# Designing a nanobody against a Veillonella VRR-NUC domain protein

The nanobody covers a surface of helices and strands on a VRR-NUC domain-containing protein from Veillonella. Hydrophobic side chains fill the middle of this patch, with charged residues around the rim. All structures and binding outcomes here are computer predictions, and none is measured.

Target: MIEKDIERWLGIQLKKLGCIYMKFVSPGNDGVPDRIVVLPGGSVIFVELKDKKGVLMANQRIQVARLRKQGALVFVITGMVEAKLFVDDMERVIHELSSTRIPGNSHTTNH

Starting nanobody: EVQLVESGGGLVQAGGSLRLSCAASGFTSSPLLMTWYRQAPGKEREWVAAISSFLSADYADSVKGRFTISRDNSKNTVYLQMNSLKPEDTAVYYCNVEGVYRGRLIISYWGQGTQVTVSS

Backbone model:
């Protein structure tokens, strides 16, 4: 299964969970993570997706390290097995966020 | 209350080994990402290694092949096995945990740090 197939599948699953799944591009910063995932409630996760044989290139490792140093949540997902496990994690997190939300029409401020 | 407790630091001769631990409590479910950072005096904090809840690990080039990150999801504890230690590895090592706390968004918490000193 090639990276393109895994990426397409991942996008479908994340959108089913209510996430926004977008391409991330930063001109002049080659190697930034390819995707942004925005969860219900506003949390942002950077995702770099590789097929089973793929490895991070040097410029990708640099950009991932910069984002992590700033405290950004960055996942490097290698292959379909890890993509499925990532979706399982996202489902768990989204369920937890919804089940602990205060009832009623409250507007929760993100931190 | 979220709490992170690092342990396992100490003084070791070059070429030696240490194993760091960081126990996380207060998160409502298994953390998404657990990460080790280090900071030597007068230097910027440096990312060292990270491991996801599904045990996918990632390393800085400077430690790859010498350090191994692992985690026990049942205890929300992350470990860093450090082999072939060099004086350049001397630093305070910090645990960082990202996960859901009290029904809020994903948040990032830092431990107090554990000192690692590698002598020539």
């Amino acid at each position: 299964m090639i990276e393109k197939d895994i990426e397409r599948w991942l996008g479908i699953q994340l959108k089913k969970l209510g996430c926004i799944y977008m391409k991330f591009v930063s001109p002049g910063n080659d190697g930034v993570p390819d995707r942004i995932v925005v969860l219900p409630g506003g949390s942002v996760i950077f995702v770099e997706l590789k097929d089973k044989k793929g490895v991070l290139m040097a410029n990708q490792r640099i950009q991932v390290a910069r984002l992590r140093k700033q405290g950004a949540l960055v996942f490097v997902i290698t292959g379909m097995v890890e993509a499925k496990l990532f979706v399982d994690d996202m489902e768990r997190v989204i369920h937890e966020l919804s089940s602990t939300r205060i009832p009623g029409n409250s507007h929760t401020t993100n931190h | 209350e979220v709490q992170l407790v690092e342990s396992g630091g100490g003084l070791v001769q070059a070429g030696g080994s240490l194993r760091l631990s960081c126990a996380a409590s207060g998160f409502t479910s298994s953390p998404l990402l657990m990460t080790w950072y280090r900071q030597a005096p007068g230097k910027e904090r440096e990312w060292v290694a990270a491991i996801s809840s599904f045990l996918s690990a990632d390393y800085a080039d400077s430690v790859k092949g010498r350090f191994t990150i692992s985690r026990d999801n049942s205890k929300n504890t992350v470990y860093l096995q450090m082999n072939s230690l060099k004086p350049e590895d001397t630093a305070v090592y910090y645990c960082n945990v990202e996960g859901v706390y009290r029904g809020r968004l994903i948040i990032s918490y830092w431990g107090q740090g554990t000192q690692v000193t590698v002598s020539s």

Numbering runs sequentially along each chain, without an antibody scheme. All mutations are in the binder, and each design is built on the running best and compared with it.

## The CDR1 and CDR2 face

S53T, in CDR2, is disfavored by the calculation. Threonine keeps serine's hydrogen bond to target Asp89, but contacts elsewhere disappear, including binder Ser52 against target Phe75 and the backbone bond from binder Ser30 to target Arg92. The extra methyl group may nudge the loops out of place.

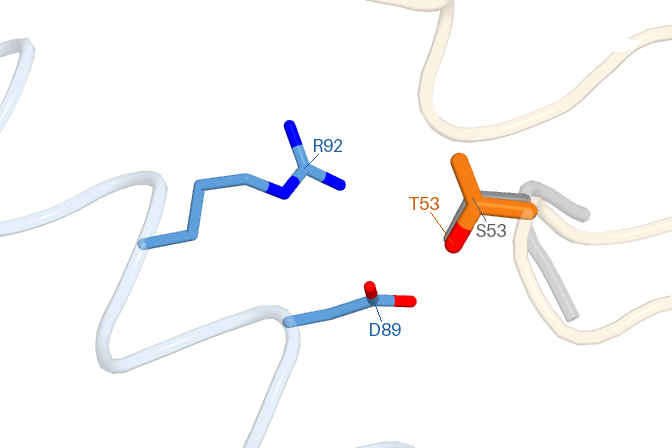
Binder S53T beside target Asp89 and Arg92, with the old side chain gray, the new one orange and target residues blue. The close-ups each come from a single predicted structure, whose polar contacts are dashed; some don't hold up in repeat predictions, and the text doesn't count them.

S29I in CDR1 with L105G in CDR3 is predicted to be severely damaging. Binder Ser29 hydrogen-bonds to target Arg92 and Glu96, which isoleucine's side chain cannot do, while binder Leu105 only grazes the target. The variant has no reliable placement, and the two effects cannot be separated.

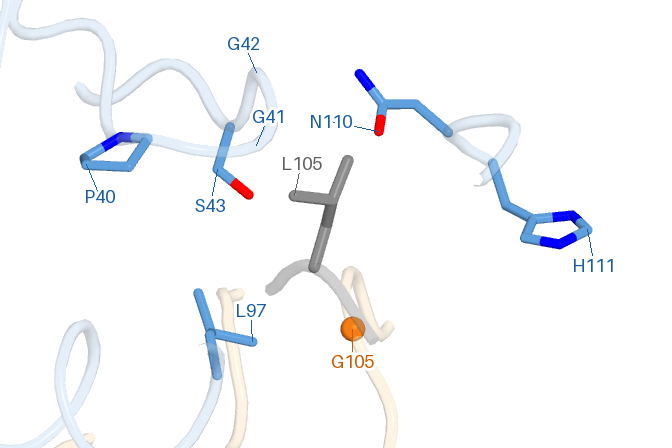
L105G overlaid on the earlier pose, near target Gly41, Ser43 and Leu97.

With L33W in CDR1 and F54M in CDR2, predicted affinity decreases. Binder Leu33 rests on target Leu73, and binder Phe54 lies among target Phe75, Glu82, Leu85 and Phe86. The new binding geometry is uncertain; either a bulky tryptophan or the loss of the aromatic ring could be responsible.

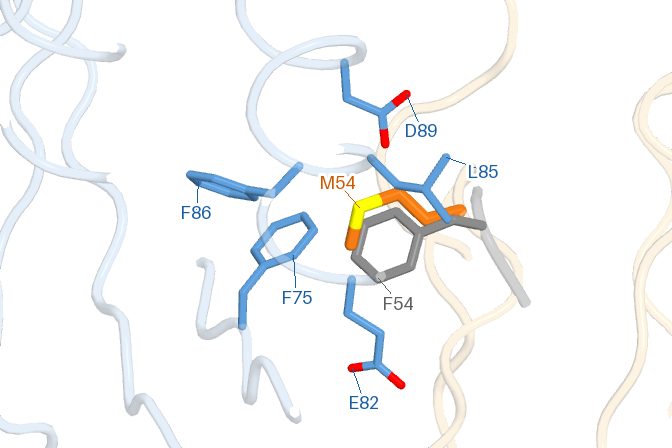
F54M among target Phe75, Glu82, Leu85 and Phe86.

L32F, in CDR1, makes the modelled interface deteriorate sharply. Binder Leu32 nestles among target Phe75, Asp89, Met90 and Val93. The variant cannot be docked with confidence, suggesting that this enclosed site has no room for a rigid ring.

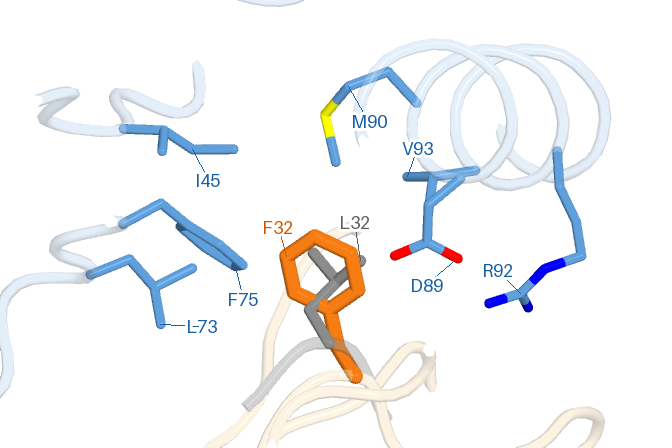
L32F surrounded by target Phe75, Asp89, Met90 and Val93.

## The Arg92–Leu97 helix and the Gly71 loop

S29L in CDR1 with E98H in CDR3 is predicted to be advantageous. Binder Leu29 trades serine's hydrogen bonds for hydrophobic contact with target Val93. Binder Glu98 only leans on target Leu73, whereas histidine also hydrogen-bonds to the backbone of target Gly71 and Ala72. Either gain could offset the polar bonds lost from CDR1. Both mutations enter the running best.

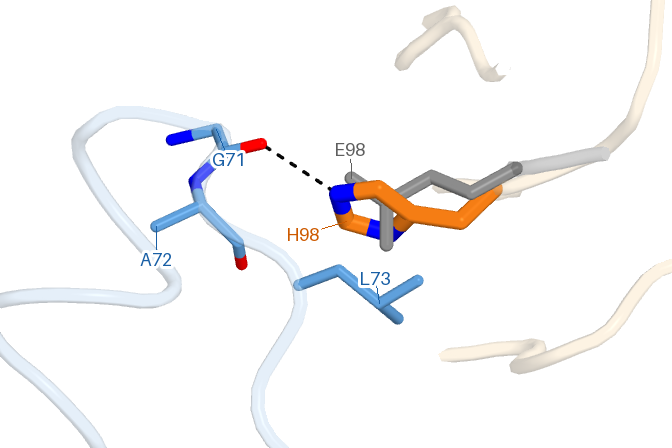
E98H beside target Gly71, Ala72 and Leu73.

L29R with the CDR2 mutation S53A is inferior by the score. Binder Arg29 gives up target Val93 for a salt bridge with target Glu96, and binder Ala53 lacks the hydroxyl that bonds to target Asp89. The new charge pair apparently does not repay these losses.

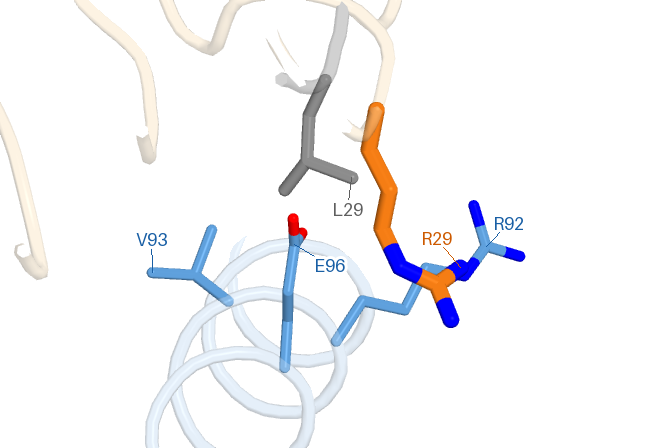
L29R near target Arg92, Val93 and Glu96.

T28N in CDR1 with H98N in CDR3 is strongly disfavored by the calculation. Binder Thr28 lies against target Glu96, and binder His98 bonds to the Gly71 loop. No dependable complex emerges. Asparagine may lack histidine's reach and flat surface, though T28N could also contribute.

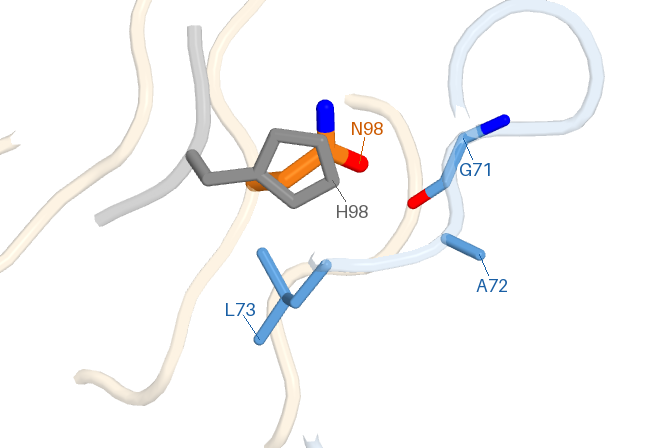
H98N near target Gly71, Ala72 and Leu73.

Predicted affinity falls with V100I and R104T, both in CDR3. Binder Ile100 keeps valine's contact with target Val93 and adds target Leu97, which binder residue 104 merely brushes before and after. These contacts do not explain the decline.

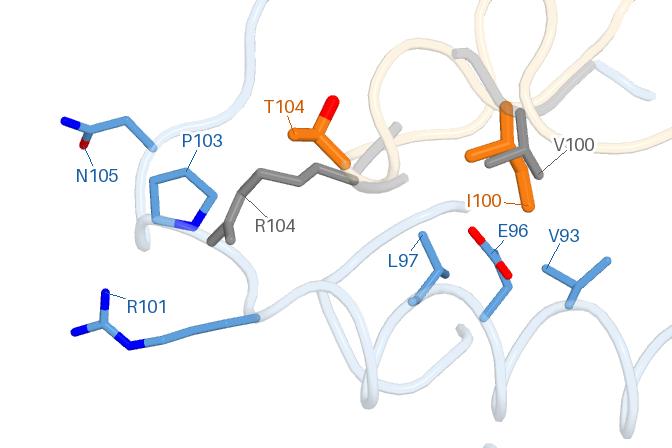
V100I and R104T near target Val93, Glu96 and Leu97.

## Around Phe75 and Asp89

With S52T, in CDR2, the modelled interface improves. Like serine, threonine sits against target Phe75, and its methyl group plausibly covers more of the ring. A backbone hydrogen bond also appears between binder Gly103 and target Thr100. Binder Thr52 is carried forward.

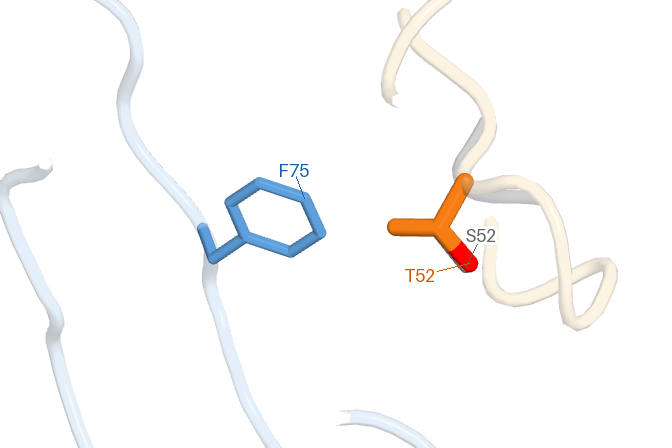
S52T against target Phe75.

S53N, one position along, is predicted to be highly damaging. Asparagine still hydrogen-bonds to target Asp89, but that residue now touches binder Phe54 and no longer binder Leu32. As with threonine, a larger side chain seems to disturb its neighbours even while preserving the bond.

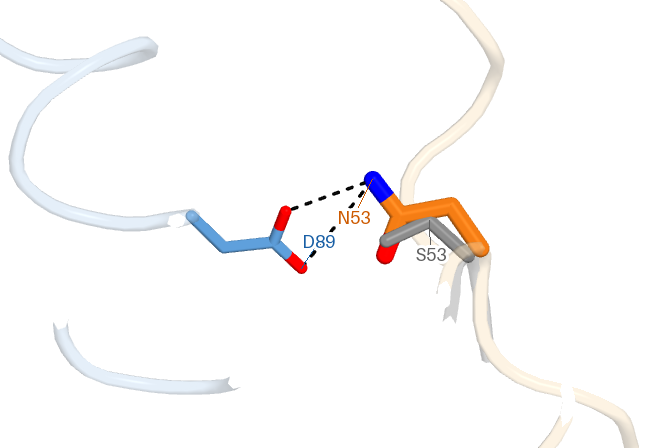
S53N beside target Asp89.

L33Q, in CDR1, is favored by the calculation. Glutamine retains leucine's contact with target Leu73 and adds a hydrogen bond to the backbone of target Val74, although binder Ile106 loses touch with target Leu73. A slender side chain with a polar tip appears well suited to this strand's exposed backbone. Binder Gln33 joins the running best.

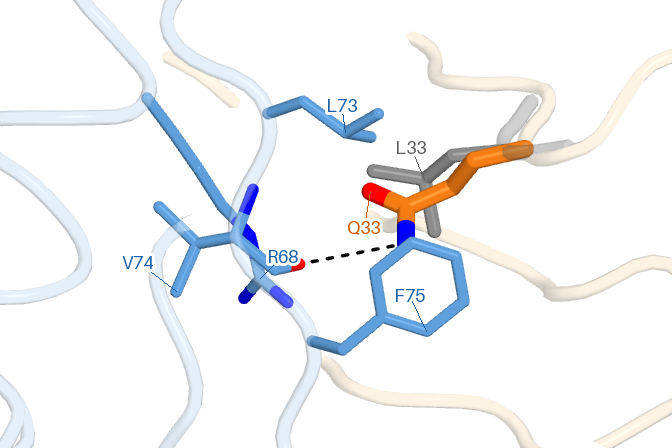
L33Q beside target Leu73, Val74 and Phe75.

## The helical face and the surrounding loops

L29F in CDR1 with L105G in CDR3 is superior by the score. Phenylalanine offers a broader surface to target Arg92 and Val93, both now contacted by binder Leu29. Glycine drops binder Leu105's contact with target Gly41, while neighbouring binder Ile106 gains target Ile45 and Leu73, perhaps through added loop flexibility. Both mutations are kept. L105G's presence here points to isoleucine as the problem in the earlier S29I pair, though the backgrounds differ.

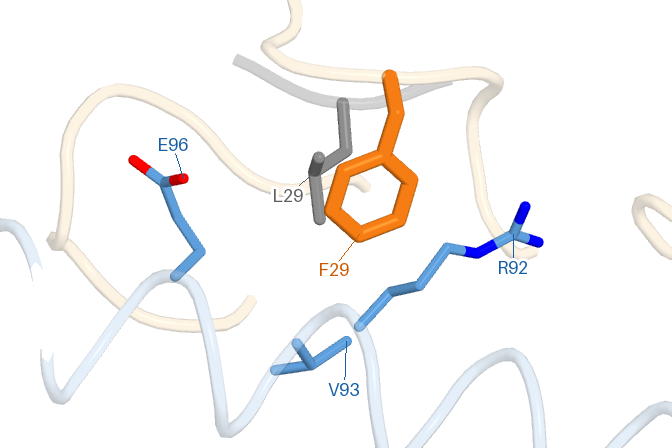
L29F near target Arg92, Val93 and Glu96.

F29L with V100I lowers predicted affinity. Binder Leu29 keeps target Arg92 and Val93 and adds Glu96, which binder residue 100 loses. Binder Ile106 also leaves target Val93, and framework Trp47 leaves target Ala65. The smaller residue at 29 or the larger one at 100 may loosen the fit.

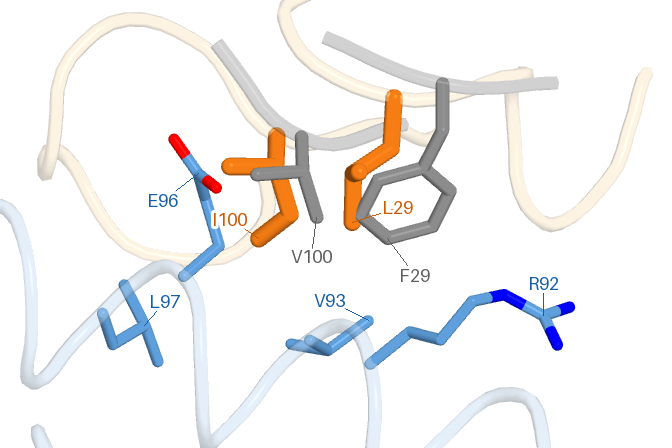
F29L and V100I along target Arg92, Val93, Glu96 and Leu97.

F54W in CDR2 with R104I in CDR3 is predicted to be tolerated, with no clear gain. Tryptophan meets the same target residues as phenylalanine, so the site seems to accept a larger ring, and binder residue 104 stays marginal. Binder Ile106 loses its backbone bond to target Ser43 and some hydrophobic contacts. The running best stands.

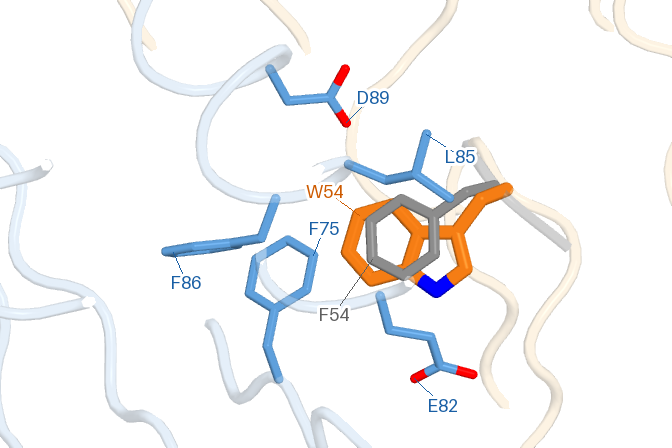
F54W among target Phe75, Glu82, Leu85 and Phe86.

G103N, in CDR3, leaves predicted affinity about level. Asparagine settles against target Thr100, which glycine only skims, but this peripheral contact seems to add little. The mutation is not kept.

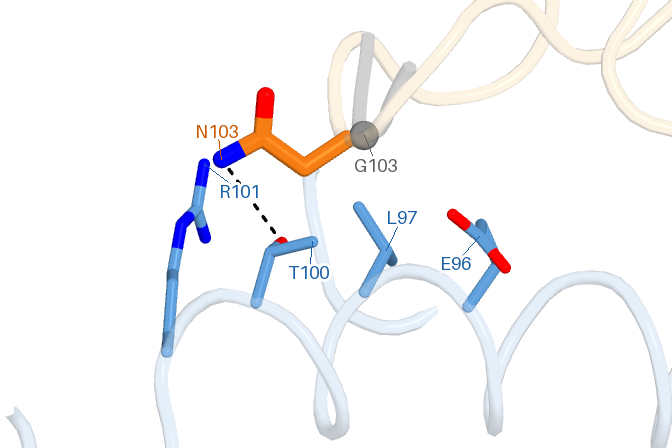
G103N near target Glu96, Leu97 and Thr100.

With Q33N in CDR1 and V100I in CDR3, the modelled interface deteriorates greatly, and the nanobody's position becomes uncertain. One methylene shorter than glutamine, asparagine may fail to reach the backbone of target Val74. V100I, which alters a contact with target Val93 and Glu96, may share the blame: every design carrying it fares worse, though it is never tested alone.

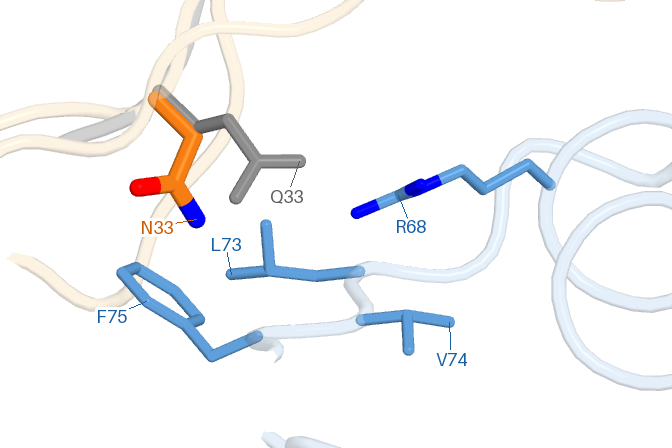
Q33N overlaid on the earlier pose, near target Leu73, Val74 and Phe75.

R102S, in CDR3, is neutral by the score. Binder Arg102 has only glancing contact with target Glu96 and Thr100, and serine with Thr100 alone, so the charge appears dispensable. The running best is unchanged.

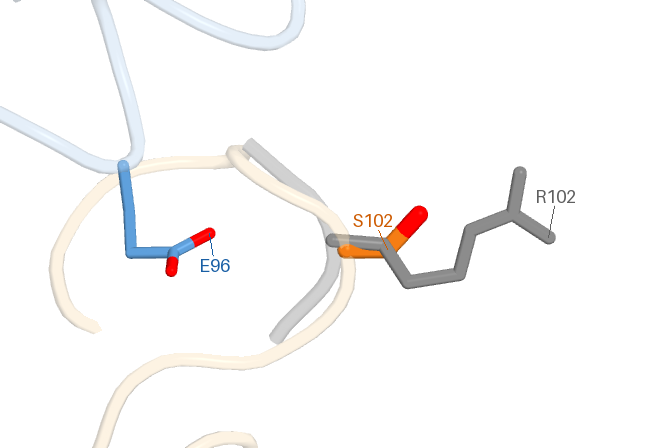
R102S near target Glu96.

## What this target wants

The best design overall combines S29F, L33Q, S52T, E98H and L105G. It is far superior to the start by the score, and its interface is predicted with confidence.

Final nanobody: EVQLVESGGGLVQAGGSLRLSCAASGFTFSPLQMTWYRQAPGKEREWVAAITSFLSADYADSVKGRFTISRDNSKNTVYLQMNSLKPEDTAVYYCNVHGVYRGRGIISYWGQGTQVTVSS

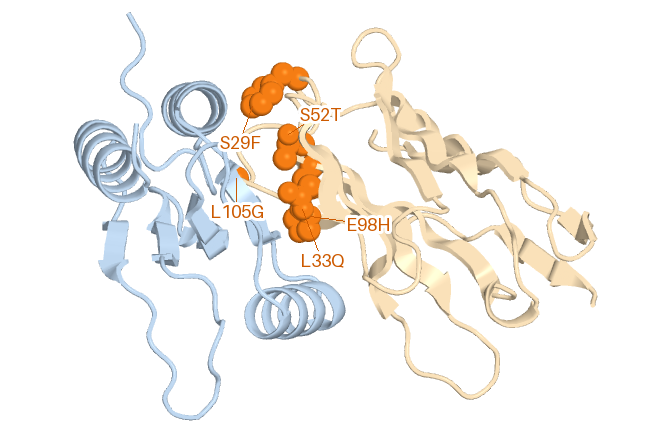
The final complex, target pale blue and binder pale orange, with side chains that differ from the start as orange spheres.

The predictions favor close hydrophobic coverage of target Leu73, Phe75 and Val93. On the binder, that means leucine at 32, threonine at 52, an aromatic ring at 54, valine at 100 and isoleucine at 106, with phenylalanine at 29 over target Arg92 and Val93.

They also favor polar side chains that reach the target's backbone: binder Gln33 to Val74, and binder His98 to Gly71. A small serine at 53 best serves target Asp89. Support for Phe29, His98 and Gly105 comes only from paired mutations.

At the rim, binder Tyr37, Trp47 and Asp58 engage target Arg68, while binder Glu44, Ser56 and Asp61 meet target Lys69, Glu82 and Arg61, respectively. These positions are untested. Binder positions 102 to 104 appear to offer little gain.

The calculations argue against a ring at 32 and against enlarging Ser53. Less certainly, because they come in pairs, they also disfavor isoleucine or arginine at 29, tryptophan or asparagine at 33, asparagine at 98 and isoleucine at 100.